# A minibinder against an Acholeplasmataceae phosphoesterase

The binder covered two neighboring parts of a phosphoesterase from an Acholeplasmataceae bacterium: an exposed β-strand edge, and a helix with the loop leading into it. The starting design, 65 residues long, paired a strand with that edge and laid two helices beside it. All structures and binding outcomes here were computed from models, not measured.

Target sequence: MLFVITSDSHGRNDTLKAIASRYPQADLFLDAGDSECREDEILPFLSVRGNRDYLIENRYRIEEMNGCRIFLYHGDRSILSKEFLCSVARNNNCQIIIHGHTHVPFYTCYQGIHILNPGSVTFPRSRQGATYALLTIDEAGVKVEFQKVDS

Starting binder sequence: QRLDDDDGRGARRRTEFSEADFPRMLAAALPSLLRELRENPSPENRRKYRFYLRPFRAFLRRFFQ

Modelled complex:
Amino acid sequence: MLFVITSDSHGRNDTLKAIASRYPQADLFLDAGDSECREDEILPFLSVRGNRDYLIENRYRIEEMNGCRIFLYHGDRSILSKEFLCSVARNNNCQIIIHGHTHVPFYTCYQGIHILNPGSVTFPRSRQGATYALLTIDEAGVKVEFQKVDS
Amino acid sequence: QRLDDDDGRGARRRTEFSEADFPRMLAAALPSLLRELRENPSPENRRKYRFYLRPFRAFLRRFFQ
């Protein structure tokens, strides 16, 4: 399975649309919030409410495909340590937890839980620049690959 | 023909929506974490326990009292 993971686009729907068009083979498109849009304006992305969102109601999502459960939320007003995120994922029977908010791409596997922030597609706060993530899930495991957003 | 909800192969995609439960669901991660740290003692885990205890107490006053 292939999932395309974005966050913190801050009104740049054209960027999200361009990214989605590159992956017609993707099984899911997930956005970790601060899109500043209605969810129907950023299809095919399934999104959550970030701290700058007023048009998306869902504070979190749990998406499950082929027995893999993913916890998705923005992460504003939350502890974002790996221990806390791991605890959130476990309490919800999720193997993967995805958040945004910091605008910094980050990935680790901590105590069997995959913790991912795709960074910001628009306003990076890291030397990696504007980024998103590809999440590959198969029998070999979970693979995360960061992609740069072309300018 | 499929809808977003189910394709007949069991749970393919599921979305859980609960505004009222979100702060409590998130806060429940703190007691779970504190319990794990107490049940697995080490100098590092003792420091982590003390570190997370303060936000846990603050969160309880805000959301559970």

Each design added replacements to the current lead, initially the starting binder. Replacements came in groups, so explanations for any single one are inferences.

## 1. R14→K, F22→I, L33→K

Binder R14 sat near the like-charged target R69. In the first helix, F22 packed against target R59, Y60 and Y73, and L33 against target E83 and F84.

Introduced into this binder, the replacements were predicted to impair binding severely, and no reliable pose emerged. K14 left the charge conflict unresolved, while I22 and K33 may have disrupted both ends of the helix's hydrophobic face.

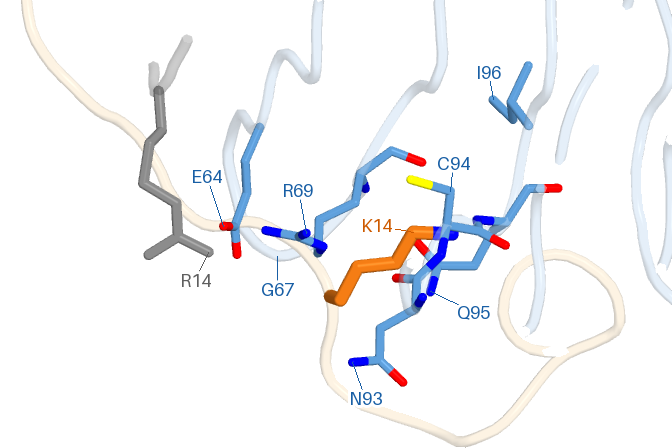
R14→K near target E64 and R69, overlaid on the earlier design's pose, with the old side chain gray, the new one orange and target residues blue. Each close-up shows one of several predicted models, with close polar atoms joined by dashes; the text counts only contacts that most of the models share.

## 2. R12→D, E19→F

R12, on the binder's strand, rested on target M65. E19, early in the first helix, lay against target R59.

As I read the prediction, this pair was a large loss for binding. The model could not place the binder with confidence. Aspartate lacks arginine's reach, and phenylalanine removed a negative charge beside a target arginine; either could have mattered.

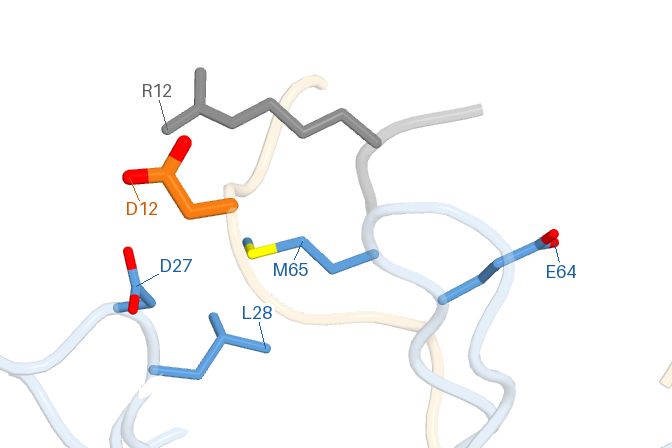
R12→D near target L28, E64 and M65, overlaid on the earlier design's pose.

## 3. R14→S, E16→T, D21→E

On the binder's strand, R14 lay near target R69 and E16 touched target I62. D21, in the first helix, had no steady partner.

The modelled interaction gained considerable strength, and this design became the current lead. S14 hydrogen-bonded to target R61 and E63, T16 packed on target N58 and R61, and E21 grazed target Y60. Binder F17 gained backbone hydrogen bonds to target R59 and Y60, although binder L26 lost touch with target Y73 and V88. Relieving the charge repulsion and adding strand-friendly threonine probably let the strands pair further.

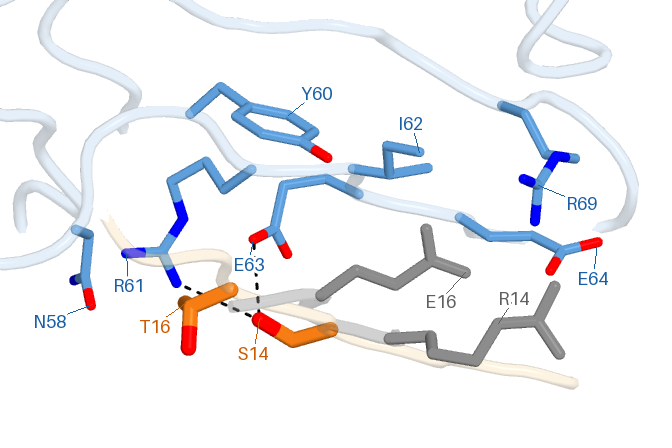
R14→S and E16→T with target N58, R61, E63 and R69.

## 4. F22→T, L33→M

Binder F22 lay on target R59, Y60 and Y73, and L33 on target E83 and F84.

With these replacements, the predicted complex was much weaker, and its arrangement was uncertain. Threonine is small, polar and, like isoleucine, β-branched, which suits helices poorly. Flexible methionine may also have fitted less well than leucine.

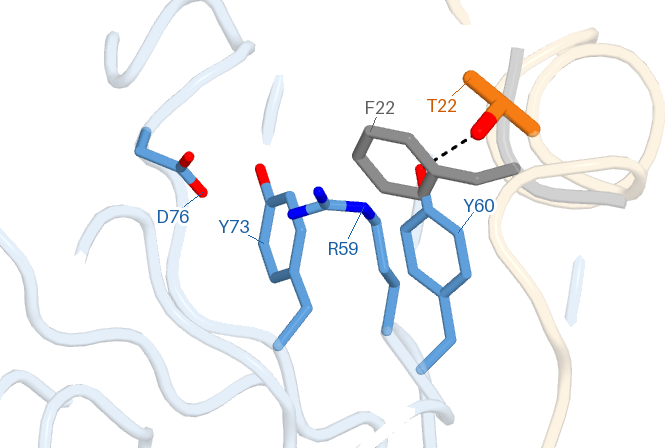
F22→T with target R59, Y60 and Y73.

## 5. F17→T, Y52→M

Binder F17 paired its backbone with target R59 and Y60 and packed on target Y60 and I62. Y52, in the second helix, touched target I79 and E83 and hydrogen-bonded to target S81 and E83.

As for this pair, the binder was expected to bind far worse, and no trustworthy pose was found. Two aromatic rings disappeared together, and methionine had no hydroxyl to stand in for tyrosine's.

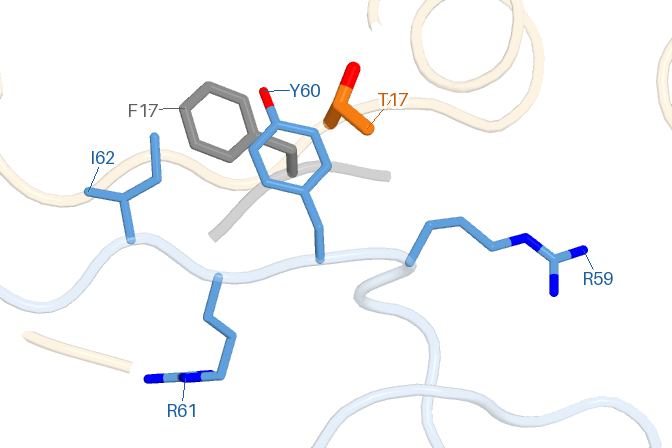
F17→T with target R59, Y60 and I62.

## 6. F17→I, M25→W

Binder F17 covered target Y60 and I62, while M25, in the first helix, sat against target Y60 and F71.

Judged against the current lead, the predicted hold was far looser, with no dependable binding geometry. Both new residues were hydrophobic, so shape was the likelier problem: isoleucine lacks a flat ring, and tryptophan may have crowded the target's aromatics.

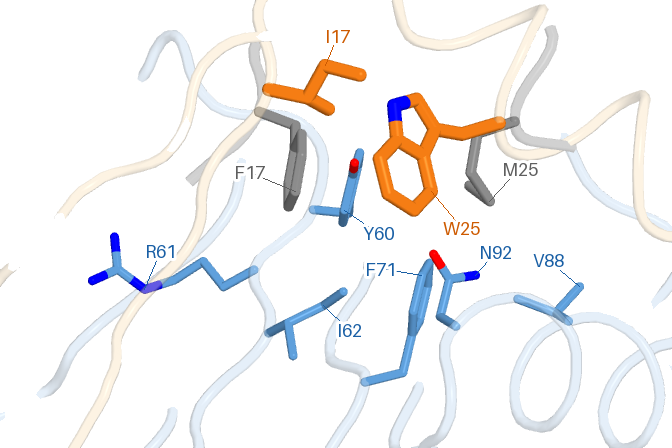
F17→I and M25→W with target Y60, I62, F71 and V88.

## 7. D5→R, P55→W, F63→Y

Binder P55, in the second helix, touched target I79. Neither F63, further along that helix, nor the loop residue D5 had a steady target contact.

In this binder, the three replacements improved predicted binding and were carried forward. W55 still packed on target I79, Y63 brushed target R77, and R5 made no lasting contact. Tryptophan plausibly covered the isoleucine better, and removing proline may have steadied the helix.

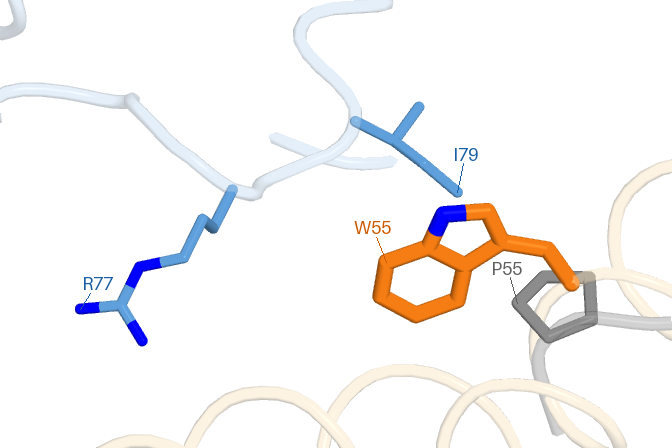
P55→W with target R77 and I79.

## 8. F22→L, L30→Y

Both sites lay in the binder's first helix, F22 against target R59, Y60 and Y73, and L30 against target F84.

The way I see the model, this pair was a gain for binding, and it became the current lead. L22 kept target R59 and Y60 but let go of Y73, while Y30 spanned target I79 and F84. Elsewhere, binder M25 reached target V88, S32 hydrogen-bonded to target N91, and E36 formed a salt bridge with target R90. A smaller, helix-friendly residue at 22 and a larger one at 30 may have seated the helix better.

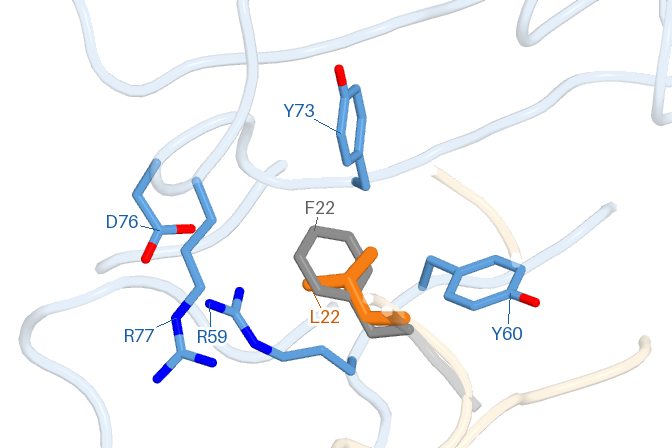
F22→L with target R59, Y60 and Y73.

## 9. F17→Y, L26→F, Y52→Q

Binder F17 lay on target Y60 and I62, and L26 on target S78 and F84. Y52 touched target I79 and hydrogen-bonded to target S81 and E83.

The computed interaction lost a great deal of strength against the current lead. Y17 preserved the old contacts and F26 added target Y73 and V88, but Q52 lost target E83, and binder Y63 left target R77. The missing E83 bond was one plausible cause; the added hydroxyl at 17 or bulk at 26 might also have been costly.

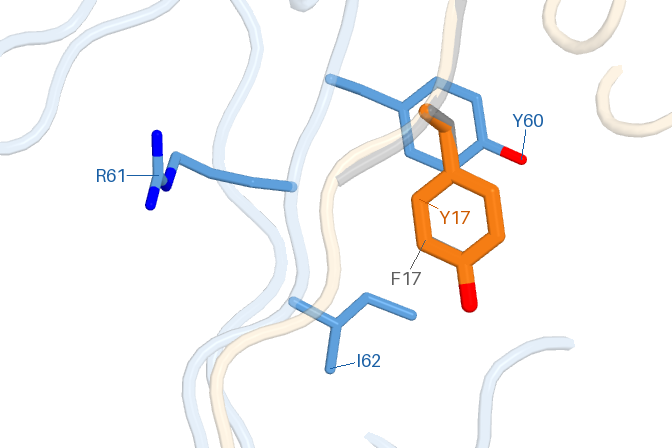
F17→Y with target Y60, R61 and I62.

## 10. A11→E, E19→M

A11, in the loop before the binder's strand, made a backbone hydrogen bond to target N66. Binder E19 now formed salt bridges with target R59 and R77.

Once these replacements were introduced, the modelled complex was much weaker. E11 kept its backbone bond and added another hydrogen bond to target N66. M19 still lay against target R59 but could form neither salt bridge, which was the likeliest explanation.

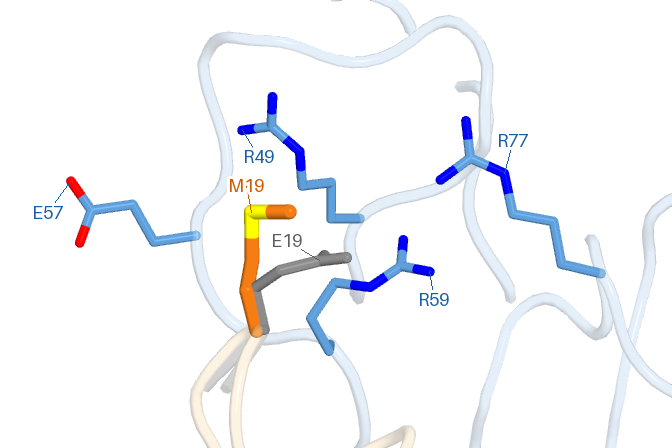
E19→M with target R49, E57, R59 and R77.

## 11. R12→A, E19→M, Y63→W

Binder R12 packed on target L28 and M65 and formed a salt bridge with target E63. Binder E19 bridged target R59 and R77, and binder Y63 rested on target R77.

As for this set, the binder ended up binding far worse in the prediction. M19 again lost both salt bridges, A12 only skimmed target E64 and M65, and W63 stayed on target R77. The binder also lost A11's bond to target N66 and Y30's contact with target I79, which binder F51 now touched. The repeated result strengthened the case for an acid at 19 without isolating it.

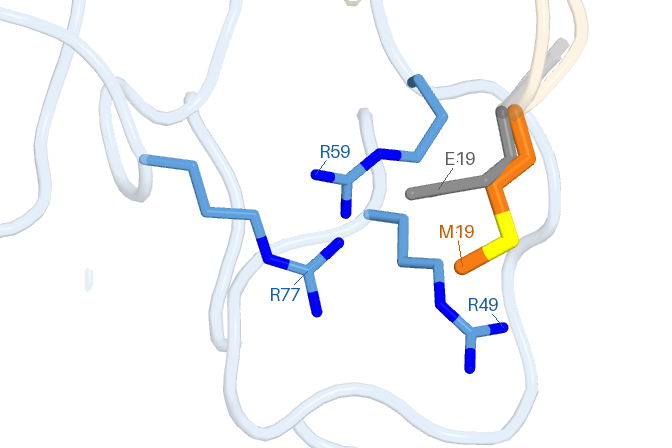
E19→M with target R49, R59 and R77.

## 12. A11→N, A28→Q, Y52→W

Binder A11 and A28 bonded through their backbones to target N66 and N91, respectively. Y52 packed on target I79 and E83 and hydrogen-bonded to target S81 and E83.

Compared with the current lead, the expected hold on the target was looser. N11 and Q28 kept the backbone bonds. W52 packed on target I79 and F84 but made neither hydrogen bond, and binder K48 lost its salt bridge to target E83. Extra hydrophobic surface apparently did not repay these polar losses.

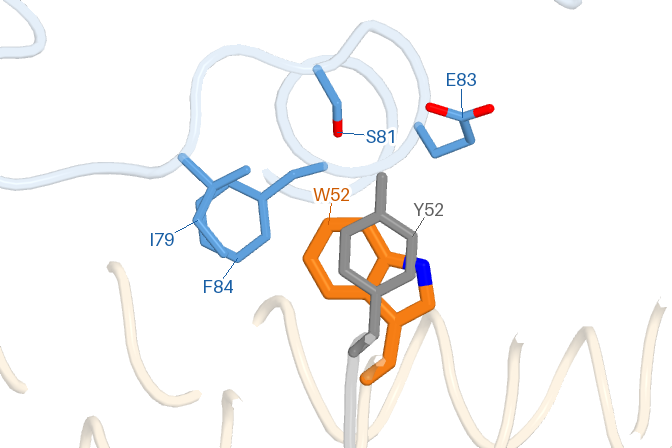
Y52→W with target I79, S81, E83 and F84.

## 13. D4→M, Y30→L, Y63→E

Binder D4, in a loop, had no regular partner. Y30 spanned target I79 and F84, and binder Y63 lay on target R77.

Introduced together, these replacements impaired predicted binding. M4 stayed free, and the binder's new E63 formed a salt bridge with target R77. L30 touched only target F84, and binder S32 lost its bond to target N91. This suggested that Y30 had contributed to the gain in design 8, though the other replacements could have played a part.

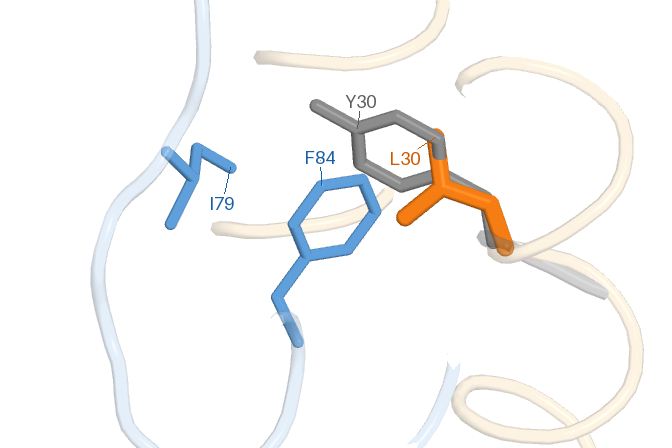
Y30→L with target I79 and F84.

## 14. R5→K, R13→E, M25→R

Binder R5 had no stable contact, R13 paired its backbone with target E64, and M25 nestled against target Y60, F71 and V88.

To my eye, the computed result was a loss for binding. K5 remained unengaged, and E13 traded its backbone bond for a salt bridge with target R69. R25 hydrogen-bonded to target Y60 and N92 but lost V88. Binder S14 and F17 also lost bonds to target R61 and R59, respectively. Frayed strand pairing and a charge in a hydrophobic patch were both plausible costs.

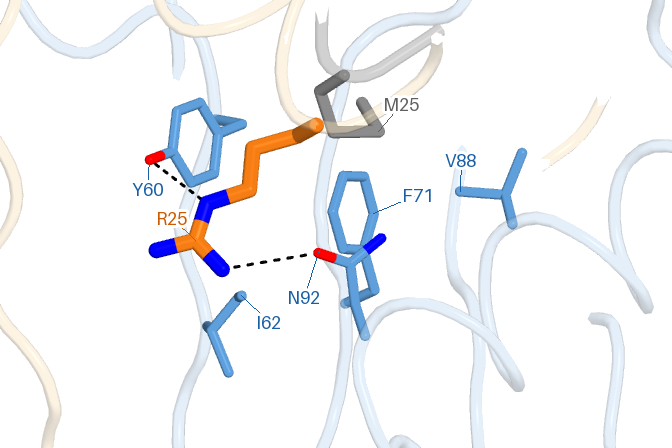
M25→R with target Y60, F71, V88 and N92.

## 15. S18→T, F59→H

S18, linking the binder's strand and first helix, lightly touched target E57 and R59. Binder F59, in the second helix, grazed target R77.

The predicted interaction lost strength against the current lead. T18 only brushed target R59, and H59 had no steady contact. Further off, binder Y30 left target I79, E36 lost target R90, and S32 switched from target N91 to S87. The first helix may have shifted, but the local contacts did not explain why.

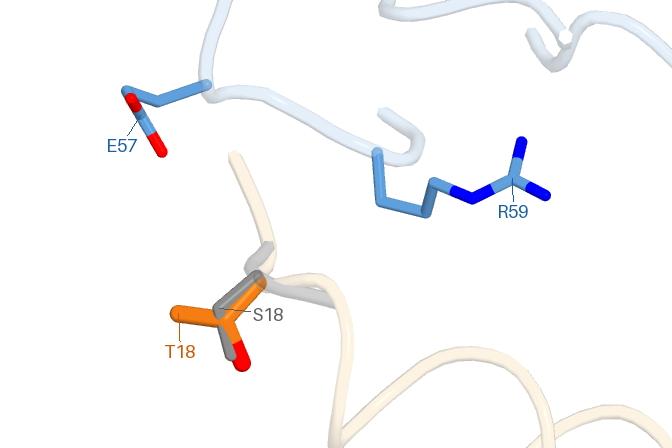
S18→T with target E57 and R59.

## 16. R2→K, L33→Y, E36→A

Binder R2 had no settled contact. L33 packed on target E83 and F84, while E36 formed a salt bridge with target R90 and a hydrogen bond with target Q111.

When these replacements were introduced, the computed complex was far weaker. K2 stayed free, Y33 additionally reached target I79, and A36 lost both partners. Binder S32, K48 and Y52 lost their bonds to target N91, E83 and S81, respectively. Removing the acid was probably costly, and the bulkier tyrosine may have displaced its neighbors.

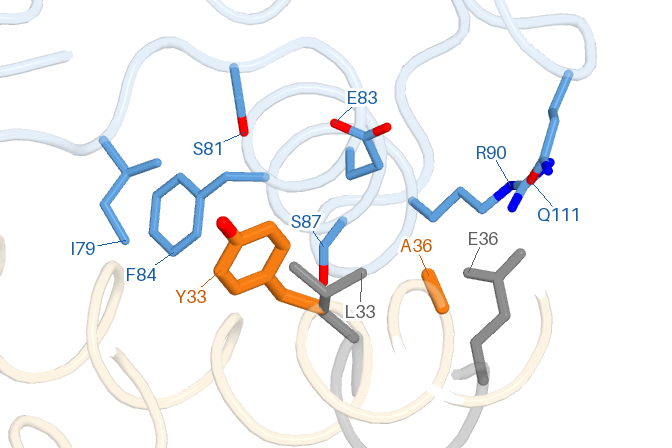
L33→Y and E36→A with target I79, E83, F84, R90 and Q111.

## 17. G10→I, S32→Y, Y63→T

Binder G10, in a loop, skimmed target N66. S32 hydrogen-bonded to target N91, and binder Y63 rested on target R77.

As for these replacements, the binder was predicted to bind much worse. I10 packed on target M65, but neither Y32 nor T63 held a contact, and binder A28 lost its backbone bond to target N91. Tyrosine was probably too large for serine's place, and threonine too short to reach the arginine.

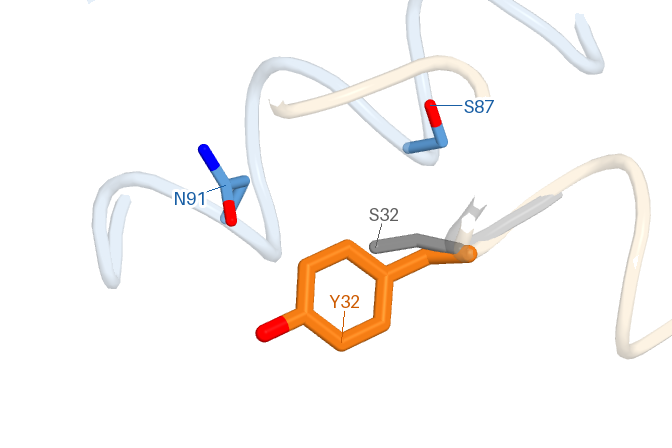
S32→Y with target S87 and N91.

## The resulting binder

Design 8 was the best overall, with a confidently modelled interface and far better predicted binding than the start. It carried D5→R, R14→S, E16→T, D21→E, F22→L, L30→Y, P55→W and F63→Y.

Final binder sequence: QRLDRDDGRGARRSTTFSEAELPRMLAAAYPSLLRELRENPSPENRRKYRFYLRWFRAFLRRYFQ

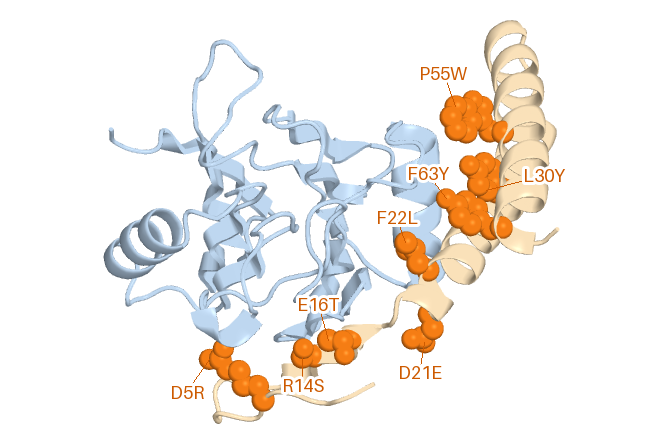
The final complex, with the target pale blue, the binder pale orange and side chains that differ from the start as orange spheres.

## What this target wants

Along the target's strand edge, from R59 to N66, the predictions favored extended backbone pairing, with small polar binder residues at 14 and 16, arginine at 12 and phenylalanine at 17. They favored glutamate at binder 19, facing target R59 and R77.

Over the hydrophobic surface formed by target Y60, F71, I79, F84 and V88, they favored binder L22, M25, L26, A29 and L33, with larger rings at Y30 and W55 to cover target I79. Around its rim, the preferred binder residues were serine at 32 for target N91, glutamate at 36 for target R90, and K48 with Y52 for target E83 and S81. Binder Y63 supplied a ring against target R77.

The predictions disfavored designs that removed the acids at binder 19 or 36, replaced F17 or Y52, put β-branched residues at 22, or added bulk or charge at 25, 32 or 33. None of these replacements was tested alone, and new contacts often accompanied weaker predicted binding when established hydrogen bonds or salt bridges were lost.